Researcher: The target is a DUF86 domain-containing protein from Pseudomonadota: MIQTRLPDYLDHMRQAATDACDFVDGLSKEDFVGDKRTQQAVVMSLIIIGEAATKVMDQHGDFAQSHPDIPWRAMRGMRNRIAHGYFDINLDVVWDTIQIALPDLLKHLKAL

The starting nanobody, numbered sequentially along its chain, is: EVQLVESGGGLVQAGGSLRLSCVASGITLSVQLMAWYRQPPGNERDWVATIYRDTTKYADSVKGRFTVSRDNAKNTLYLQMNSLEPEDTATYYCWDQFDDIWGQGTLVTVSS

Computed backbone of the complex, before any changes:
Amino acid sequence: MIQTRLPDYLDHMRQAATDACDFVDGLSKEDFVGDKRTQQAVVMSLIIIGEAATKVMDQHGDFAQSHPDIPWRAMRGMRNRIAHGYFDINLDVVWDTIQIALPDLLKHLKAL
Amino acid sequence: EVQLVESGGGLVQAGGSLRLSCVASGITLSVQLMAWYRQPPGNERDWVATIYRDTTKYADSVKGRFTVSRDNAKNTLYLQMNSLEPEDTATYYCWDQFDDIWGQGTLVTVSS
């Protein structure tokens, strides 16, 4: 029996990725580095994405395996590093993730 | 368990070309946010290029002369460097930004 939560997890990823992109819309990298409130907002978005990806991997592993173009492992890894304080808020990585990786993630998530 | 090994550095005359390689193990490069950095002797590391899937970005100092690419079958990231100048002399590193793993670096020396 497939659990009914898969669509919810995918919607959470879509919304959080959309939110993160919206939060930085119109900002330069220099603006972002000086904007702690926006930094914290996008970090929360990355946590939400990673948590949802973890749930998909744990509870719907066959679905995750059938969609290797979605970076499940990387999203889980990002969340784990943030949660353990290991990440130490590398703003260059956060910025590049939002500017480059999240728009692509959204493209793949919307095509599902 | 993620490892990145750079190679292809060496001595080249100004105007020449080199291709650097970064072989990855423990990850699938096609869904990773990868970058090349370089560290000139006695200076800080400088960003050179970033690649995620089909999206590439370059530092202004190398744009038009350097090309980053990826061979998914070989799980290898490349940096093609053309029209080399003495100012390009540096140790070049590949970086897996999501995992925060650096390679050991490969030295490029451009002579006049």

Modeller: All structures and binding changes here are computed predictions, not observations.

Researcher: The first round gives the nanobody isoleucine in place of Val31, which rests on target Asp69 and Pro71, and proline in place of Asp100, which grazes target Arg81. What happens?

Modeller: The modelled interface deteriorates. Pro100 packs on Arg81, but Ile31 keeps only Pro71, and binder Arg53 loses its salt bridge to Asp69. Loosening around Asp69 may be the cost.

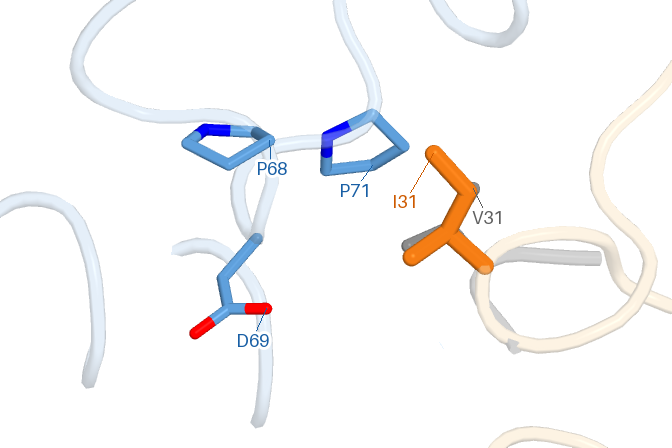
Isoleucine in place of Val31 near Pro68, Asp69 and Pro71, with the old side chain gray, the new one orange and target residues blue. Each close-up shows one of several predicted models, with close polar atoms joined by dashes; the text goes by what most predictions agree on, which may be fewer bonds.

Researcher: What about asparagine in place of Asp99, which pairs with target Arg73, and arginine in place of Asp100?

Modeller: That is expected to hurt badly, and no reliable binding arrangement emerges. Removing two negative charges and adding a positive one probably suits the target's arginines poorly.

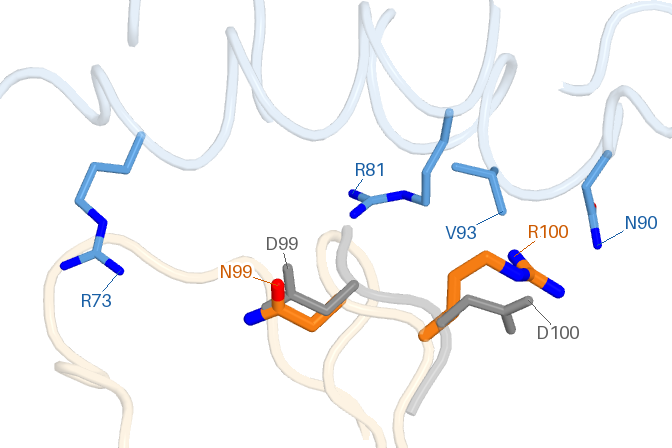
Asparagine at 99 and arginine at 100, with target Arg73, Arg81, Asn90 and Val93.

Researcher: And phenylalanine in place of Ile27, which skims target Arg73, with arginine in place of its salt-bridge partner, Asp99?

Modeller: The modelled interface deteriorates sharply, leaving the nanobody's placement uncertain. Arg99 would plausibly repel Arg73, though Phe27 may contribute.

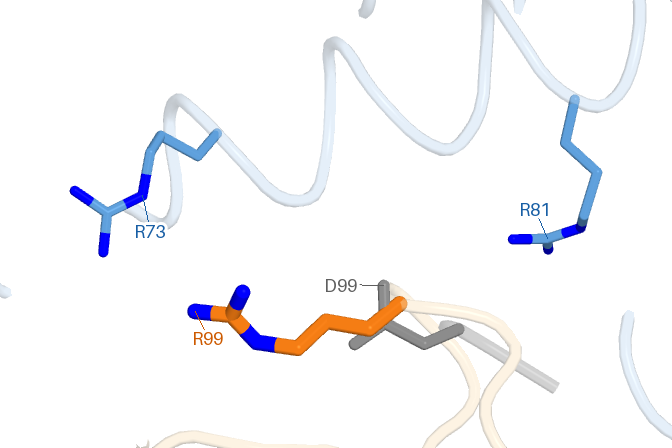
Arginine in place of Asp99, with target Arg73 and Arg81.

Researcher: Next is isoleucine in place of Leu33, which touches target Asp96 and Ile100, and tyrosine in place of Phe98, which lies against target Ala74, Met78 and Thr97.

Modeller: Though chemically modest, these changes are expected to hurt greatly. No dependable complex forms. Isoleucine branches nearer the backbone and might fit poorly, but the two effects cannot be separated.

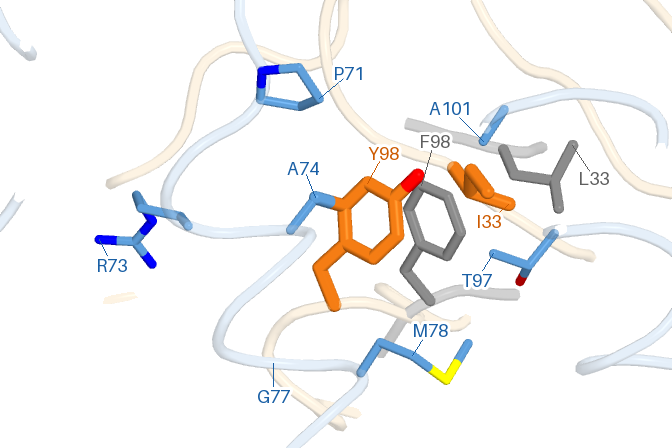
Isoleucine at 33 and tyrosine at 98, with target residues including Ala74, Met78 and Thr97.

Researcher: Tyr52 in CDR2 covers target Ile100, Ala101 and Asp104. Suppose we put threonine in place of Tyr52 and leucine in place of Asp100?

Modeller: The modelled interface deteriorates severely, with no settled position. Threonine is probably too small to cover the ring's patch, and an acid near target Arg81 goes too.

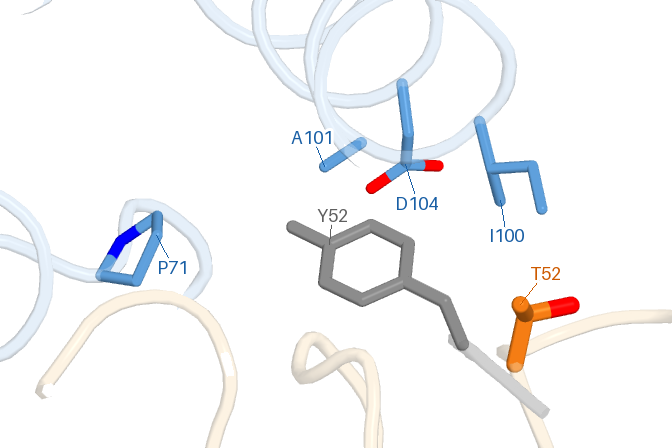
Threonine in place of Tyr52, with target Pro71, Ile100, Ala101 and Asp104.

Researcher: How about glutamate in place of Gly26, at the fringe of target Arg73, and alanine in place of Asp100?

Modeller: The pair is expected to hurt. Glu26 finds no lasting partner. Ala100 packs on target Arg81 and binder Phe98 reaches target Ala101, but binder Arg53 again lets go of target Asp69, which may outweigh those gains.

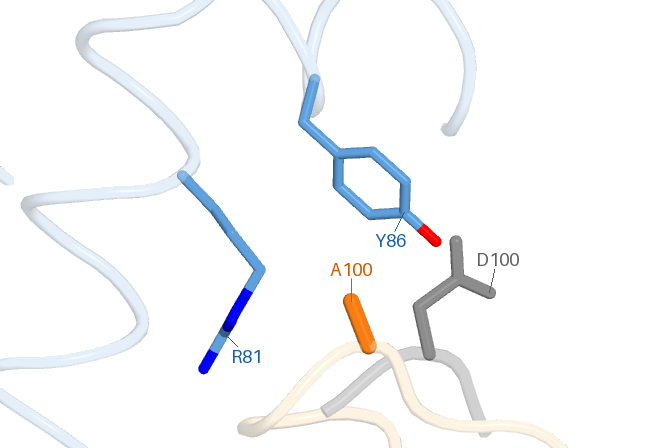
Alanine in place of Asp100, with target Arg81 and Tyr86.

Researcher: Now asparagine in place of Leu33, and tyrosine in place of Arg53, which forms salt bridges with target Asp69 and Asp104 and touches His108?

Modeller: A large deterioration follows, and the model cannot place the nanobody reliably. Losing hydrophobic packing and charge pairing together is a likely cause.

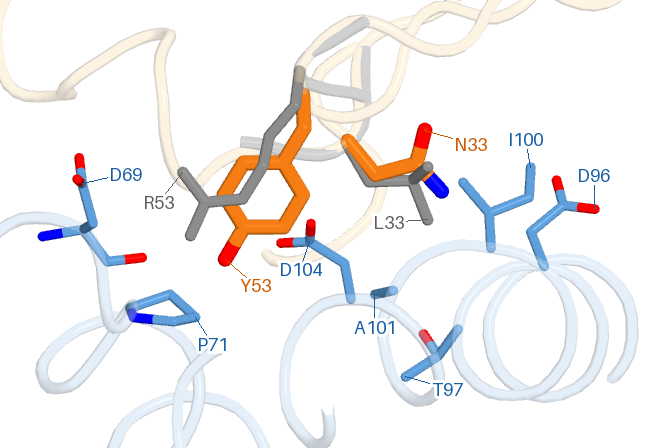
Asparagine at 33 and tyrosine at 53, laid onto the earlier design's pose, near target Asp69, Asp96, Ile100 and Asp104.

Researcher: What of glutamate in place of Asp54, which has no stable target contact, and tryptophan in place of Phe98, beside target Ala74 and Met78?

Modeller: The modelled interface improves greatly, and this becomes the working design. Trp98 keeps those neighbours, adds target Met75 and Ala101, and hydrogen-bonds to Thr97. Binder Gln97 and Asp100 also engage target Arg81. Glu54 stays unengaged, so the larger ring with its hydrogen-bond donor is the likelier cause, though it is not tested alone.

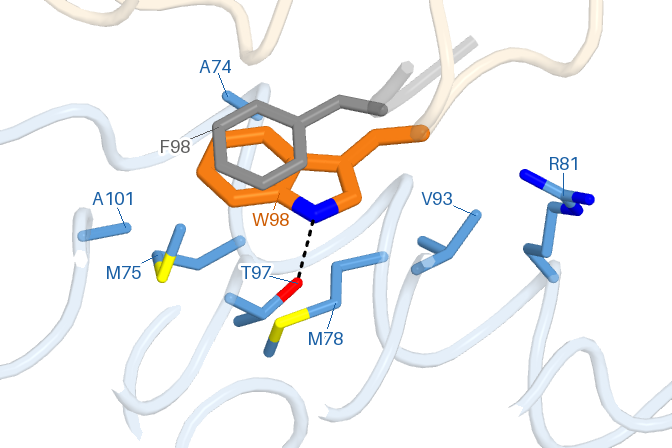
Tryptophan in place of Phe98, with target residues including Ala74, Met75, Met78, Thr97 and Ala101.

Researcher: From there, what about glutamine in place of Gly26, near target Arg73, and tyrosine in place of Leu33, now against target Asp96?

Modeller: Those are expected to hurt severely, with no credible arrangement found. Position 33 may lack room for a ring.

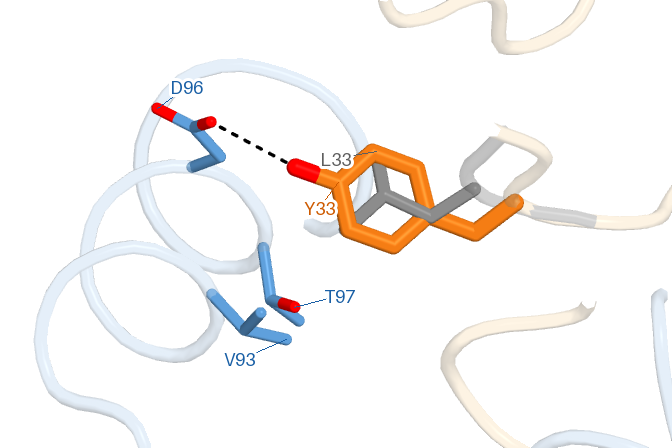
Tyrosine in place of Leu33, with target Val93, Asp96 and Thr97.

Researcher: Lys57 now forms a salt bridge with target Asp96. Say we take phenylalanine in place of Lys57 and glutamine in place of the peripheral Ile27?

Modeller: The modelled interface deteriorates heavily and loses its defined geometry. Phenylalanine cannot balance the aspartate's charge, which may be part of the reason.

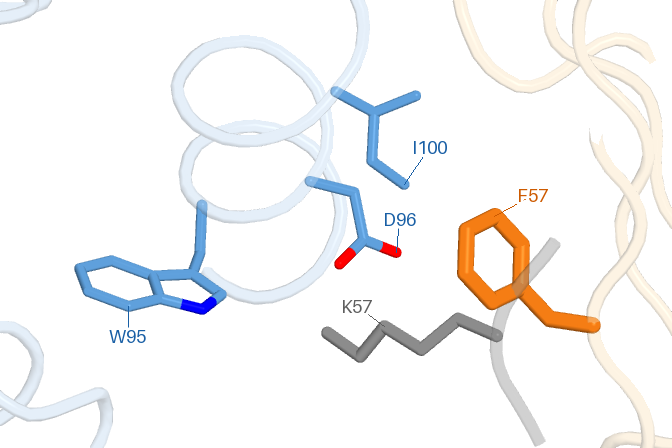
Phenylalanine in place of Lys57, with target Trp95, Asp96 and Ile100.

Researcher: And proline in place of Tyr52, over target Ile100, with isoleucine in place of Lys57, the partner of target Asp96?

Modeller: Together they are expected to hurt a great deal, leaving no trustworthy complex. Both ring and salt bridge disappear, and proline could distort CDR2.

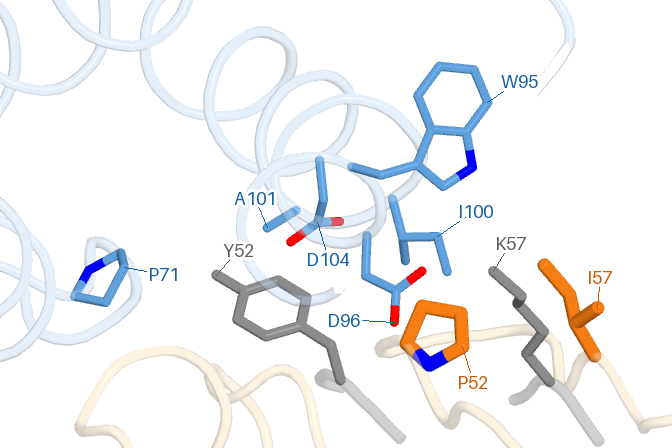
Proline at 52 and isoleucine at 57, with target residues including Asp96, Ile100 and Asp104.

Researcher: Next comes serine in place of Arg53, paired with target Asp104, and tyrosine in place of Asp100, now paired with target Arg81.

Modeller: The modelled interface holds about level, so the working design stays. Ser53 only brushes Asp104, and binder Gln97 loses its backbone hydrogen bond to Arg81. Tyr100, however, packs on Arg81 and target Asn90, hydrogen-bonding to the latter's backbone, which perhaps compensates.

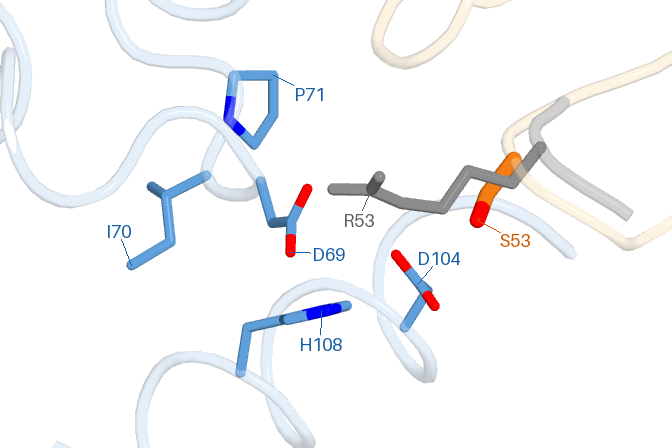
Serine in place of Arg53, with target residues including Asp69, Asp104 and His108.

Researcher: What about arginine in place of Ile27, beside target Arg73, and asparagine in place of Tyr52, beside target Ile100?

Modeller: Expect that to hurt badly, as the model finds no convincing placement. Asparagine lacks the ring's broad surface, and Arg27 might repel Arg73.

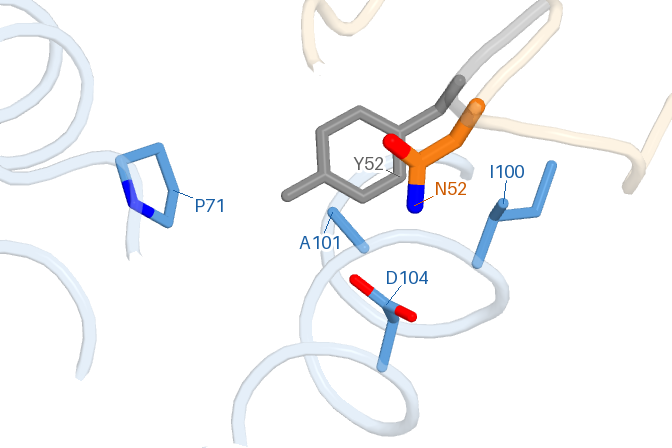
Asparagine in place of Tyr52, with target Pro71, Ile100, Ala101 and Asp104.

Researcher: Then lysine in place of Ile27, and glycine in place of Arg53, which touches target Asp69, Asp104 and His108?

Modeller: The modelled interface deteriorates drastically, without a reliable arrangement. Serine was tolerated at 53 alongside Tyr100, so losing arginine may not explain everything. Glycine's flexibility or a positive charge near target Arg73 could matter.

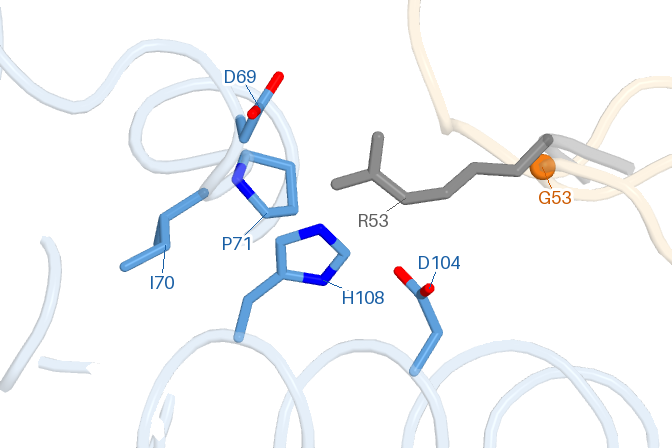
Glycine in place of Arg53, laid onto the earlier design's pose, near target Asp69, Asp104 and His108.

Researcher: Consider asparagine in place of Gly26 and leucine in place of Ile27, where both old residues skim target Arg73.

Modeller: No real change is expected, and neither is kept. Asn26 makes no lasting contact and Leu27 still just grazes Arg73, so this edge seems to accept mild changes.

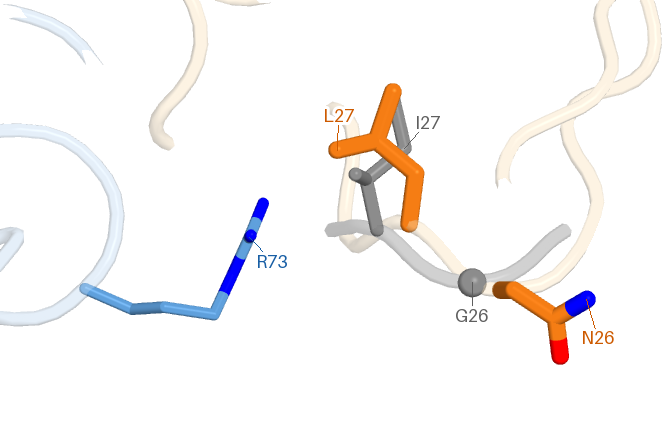
Asparagine at 26 and leucine at 27, with target Arg73.

Researcher: In CDR3, what about tyrosine in place of Gln97, which touches target Val93 and Arg81, and tyrosine in place of Trp98, which hydrogen-bonds to target Thr97?

Modeller: The modelled interface improves, and both enter the working design. Tyr97 keeps the old contacts and adds packing and a hydrogen bond with target Asp96. Tyr98 retains the Thr97 bond while trading target Met75 and Ala101 for Gly77 and Val93. Polar rings seem to suit this mixed surface. Tyr98's earlier poor showing may therefore reflect Ile33 or the different surrounding residues.

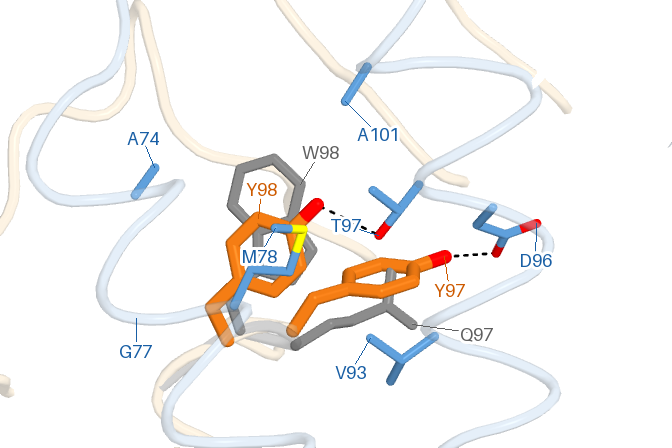
Tyrosines at 97 and 98, with target residues including Ala74, Gly77, Met78, Val93, Asp96 and Thr97.

Researcher: Now aspartate in place of Leu33, against target Asp96 and Ile100, and glutamine in place of Tyr52, which here also hydrogen-bonds to target Asp104?

Modeller: They are expected to hurt severely, and the placement becomes uncertain. Asp33 would face a like charge, while glutamine probably cannot reproduce the ring's packing.

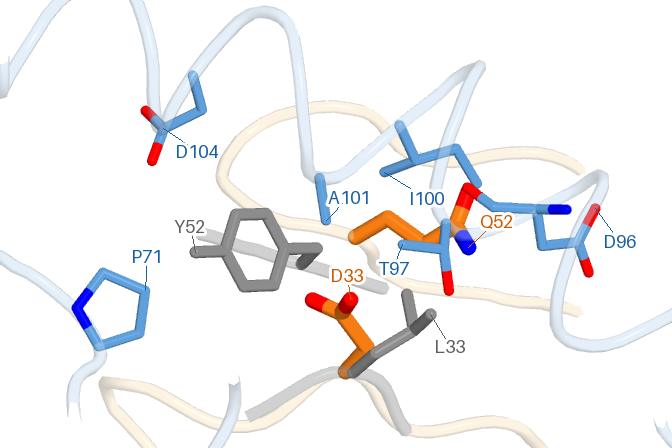
Aspartate at 33 and glutamine at 52, laid onto the earlier design's pose, near target Asp96, Ile100 and Asp104.

Researcher: How about arginine in place of Ser30, which has no regular target contact, and phenylalanine in place of Tyr52, over target Ile100, Ala101 and Asp104?

Modeller: This is expected to help, and the working design takes both. Arg30 forms a salt bridge with target Asp69, and binder Arg53 regains its own. Phe52 gives up the hydrogen bond but keeps the packing and adds target Pro71. The ring appears to matter more than the hydroxyl, though either change could supply the gain.

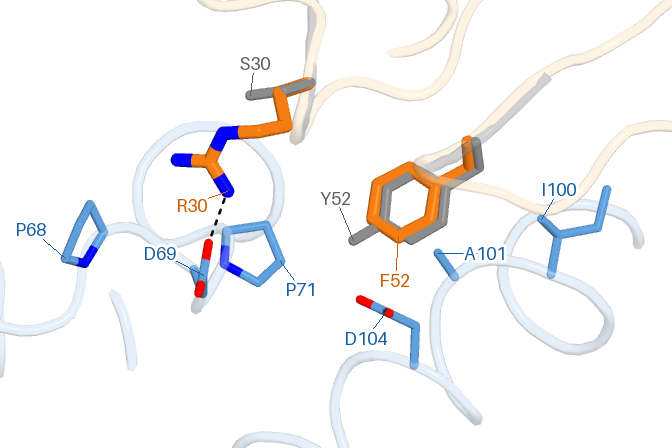
Arginine at 30 and phenylalanine at 52, with target residues including Asp69, Pro71, Ile100 and Asp104.

Researcher: And glutamate in place of Tyr97, bonded to target Asp96, with threonine in place of Tyr98, bonded to target Thr97?

Modeller: The modelled interface deteriorates greatly, and no dependable complex remains. Stripping out two rings probably costs much packing, and Glu97 may repel Asp96.

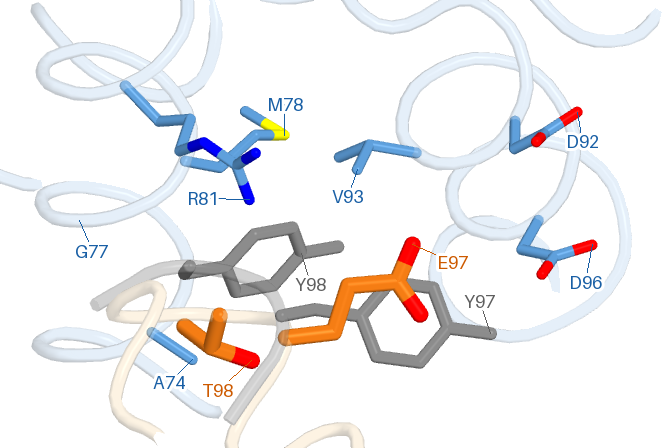
Glutamate at 97 and threonine at 98, laid onto the earlier design's pose, near target Met78, Val93 and Asp96.

Researcher: Which design comes out best?

Modeller: The one carrying Arg30, Phe52, Glu54, Tyr97 and Tyr98. It is predicted to bind far better than the start, with a confidently modelled interface: EVQLVESGGGLVQAGGSLRLSCVASGITLRVQLMAWYRQPPGNERDWVATIFRETTKYADSVKGRFTVSRDNAKNTLYLQMNSLEPEDTATYYCWDYYDDIWGQGTLVTVSS

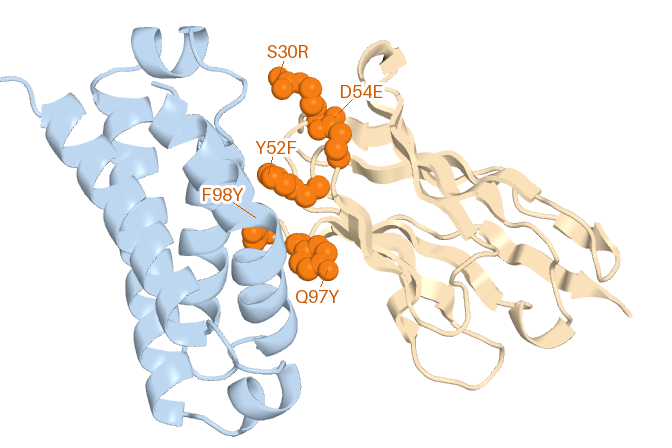
The whole final complex, with the target pale blue, the binder pale orange and side chains that differ from the start as orange spheres.

Researcher: So what does this target want from a binder?

Modeller: The predictions favor aromatic rings against its helices. Binder position 98 suits tyrosine or tryptophan, packing around target Ala74 and Met78 and hydrogen-bonding to Thr97. Position 97 suits tyrosine against target Val93 and Asp96, and 52 suits phenylalanine or tyrosine over target Ile100 and Ala101.

Around those, they favor complementary charges: binder Arg30 and Arg53 for target Asp69, Arg53 also for Asp104, binder Lys57 for target Asp96, and binder Asp99 and Asp100 for target Arg73 and Arg81. The pairs at 53 and 100 appear partly replaceable.

They argue against dropping the rings, putting like charges face to face, or replacing binder Leu33, Lys57 or Asp99. Every change came paired with another, so each single-position preference remains an inference.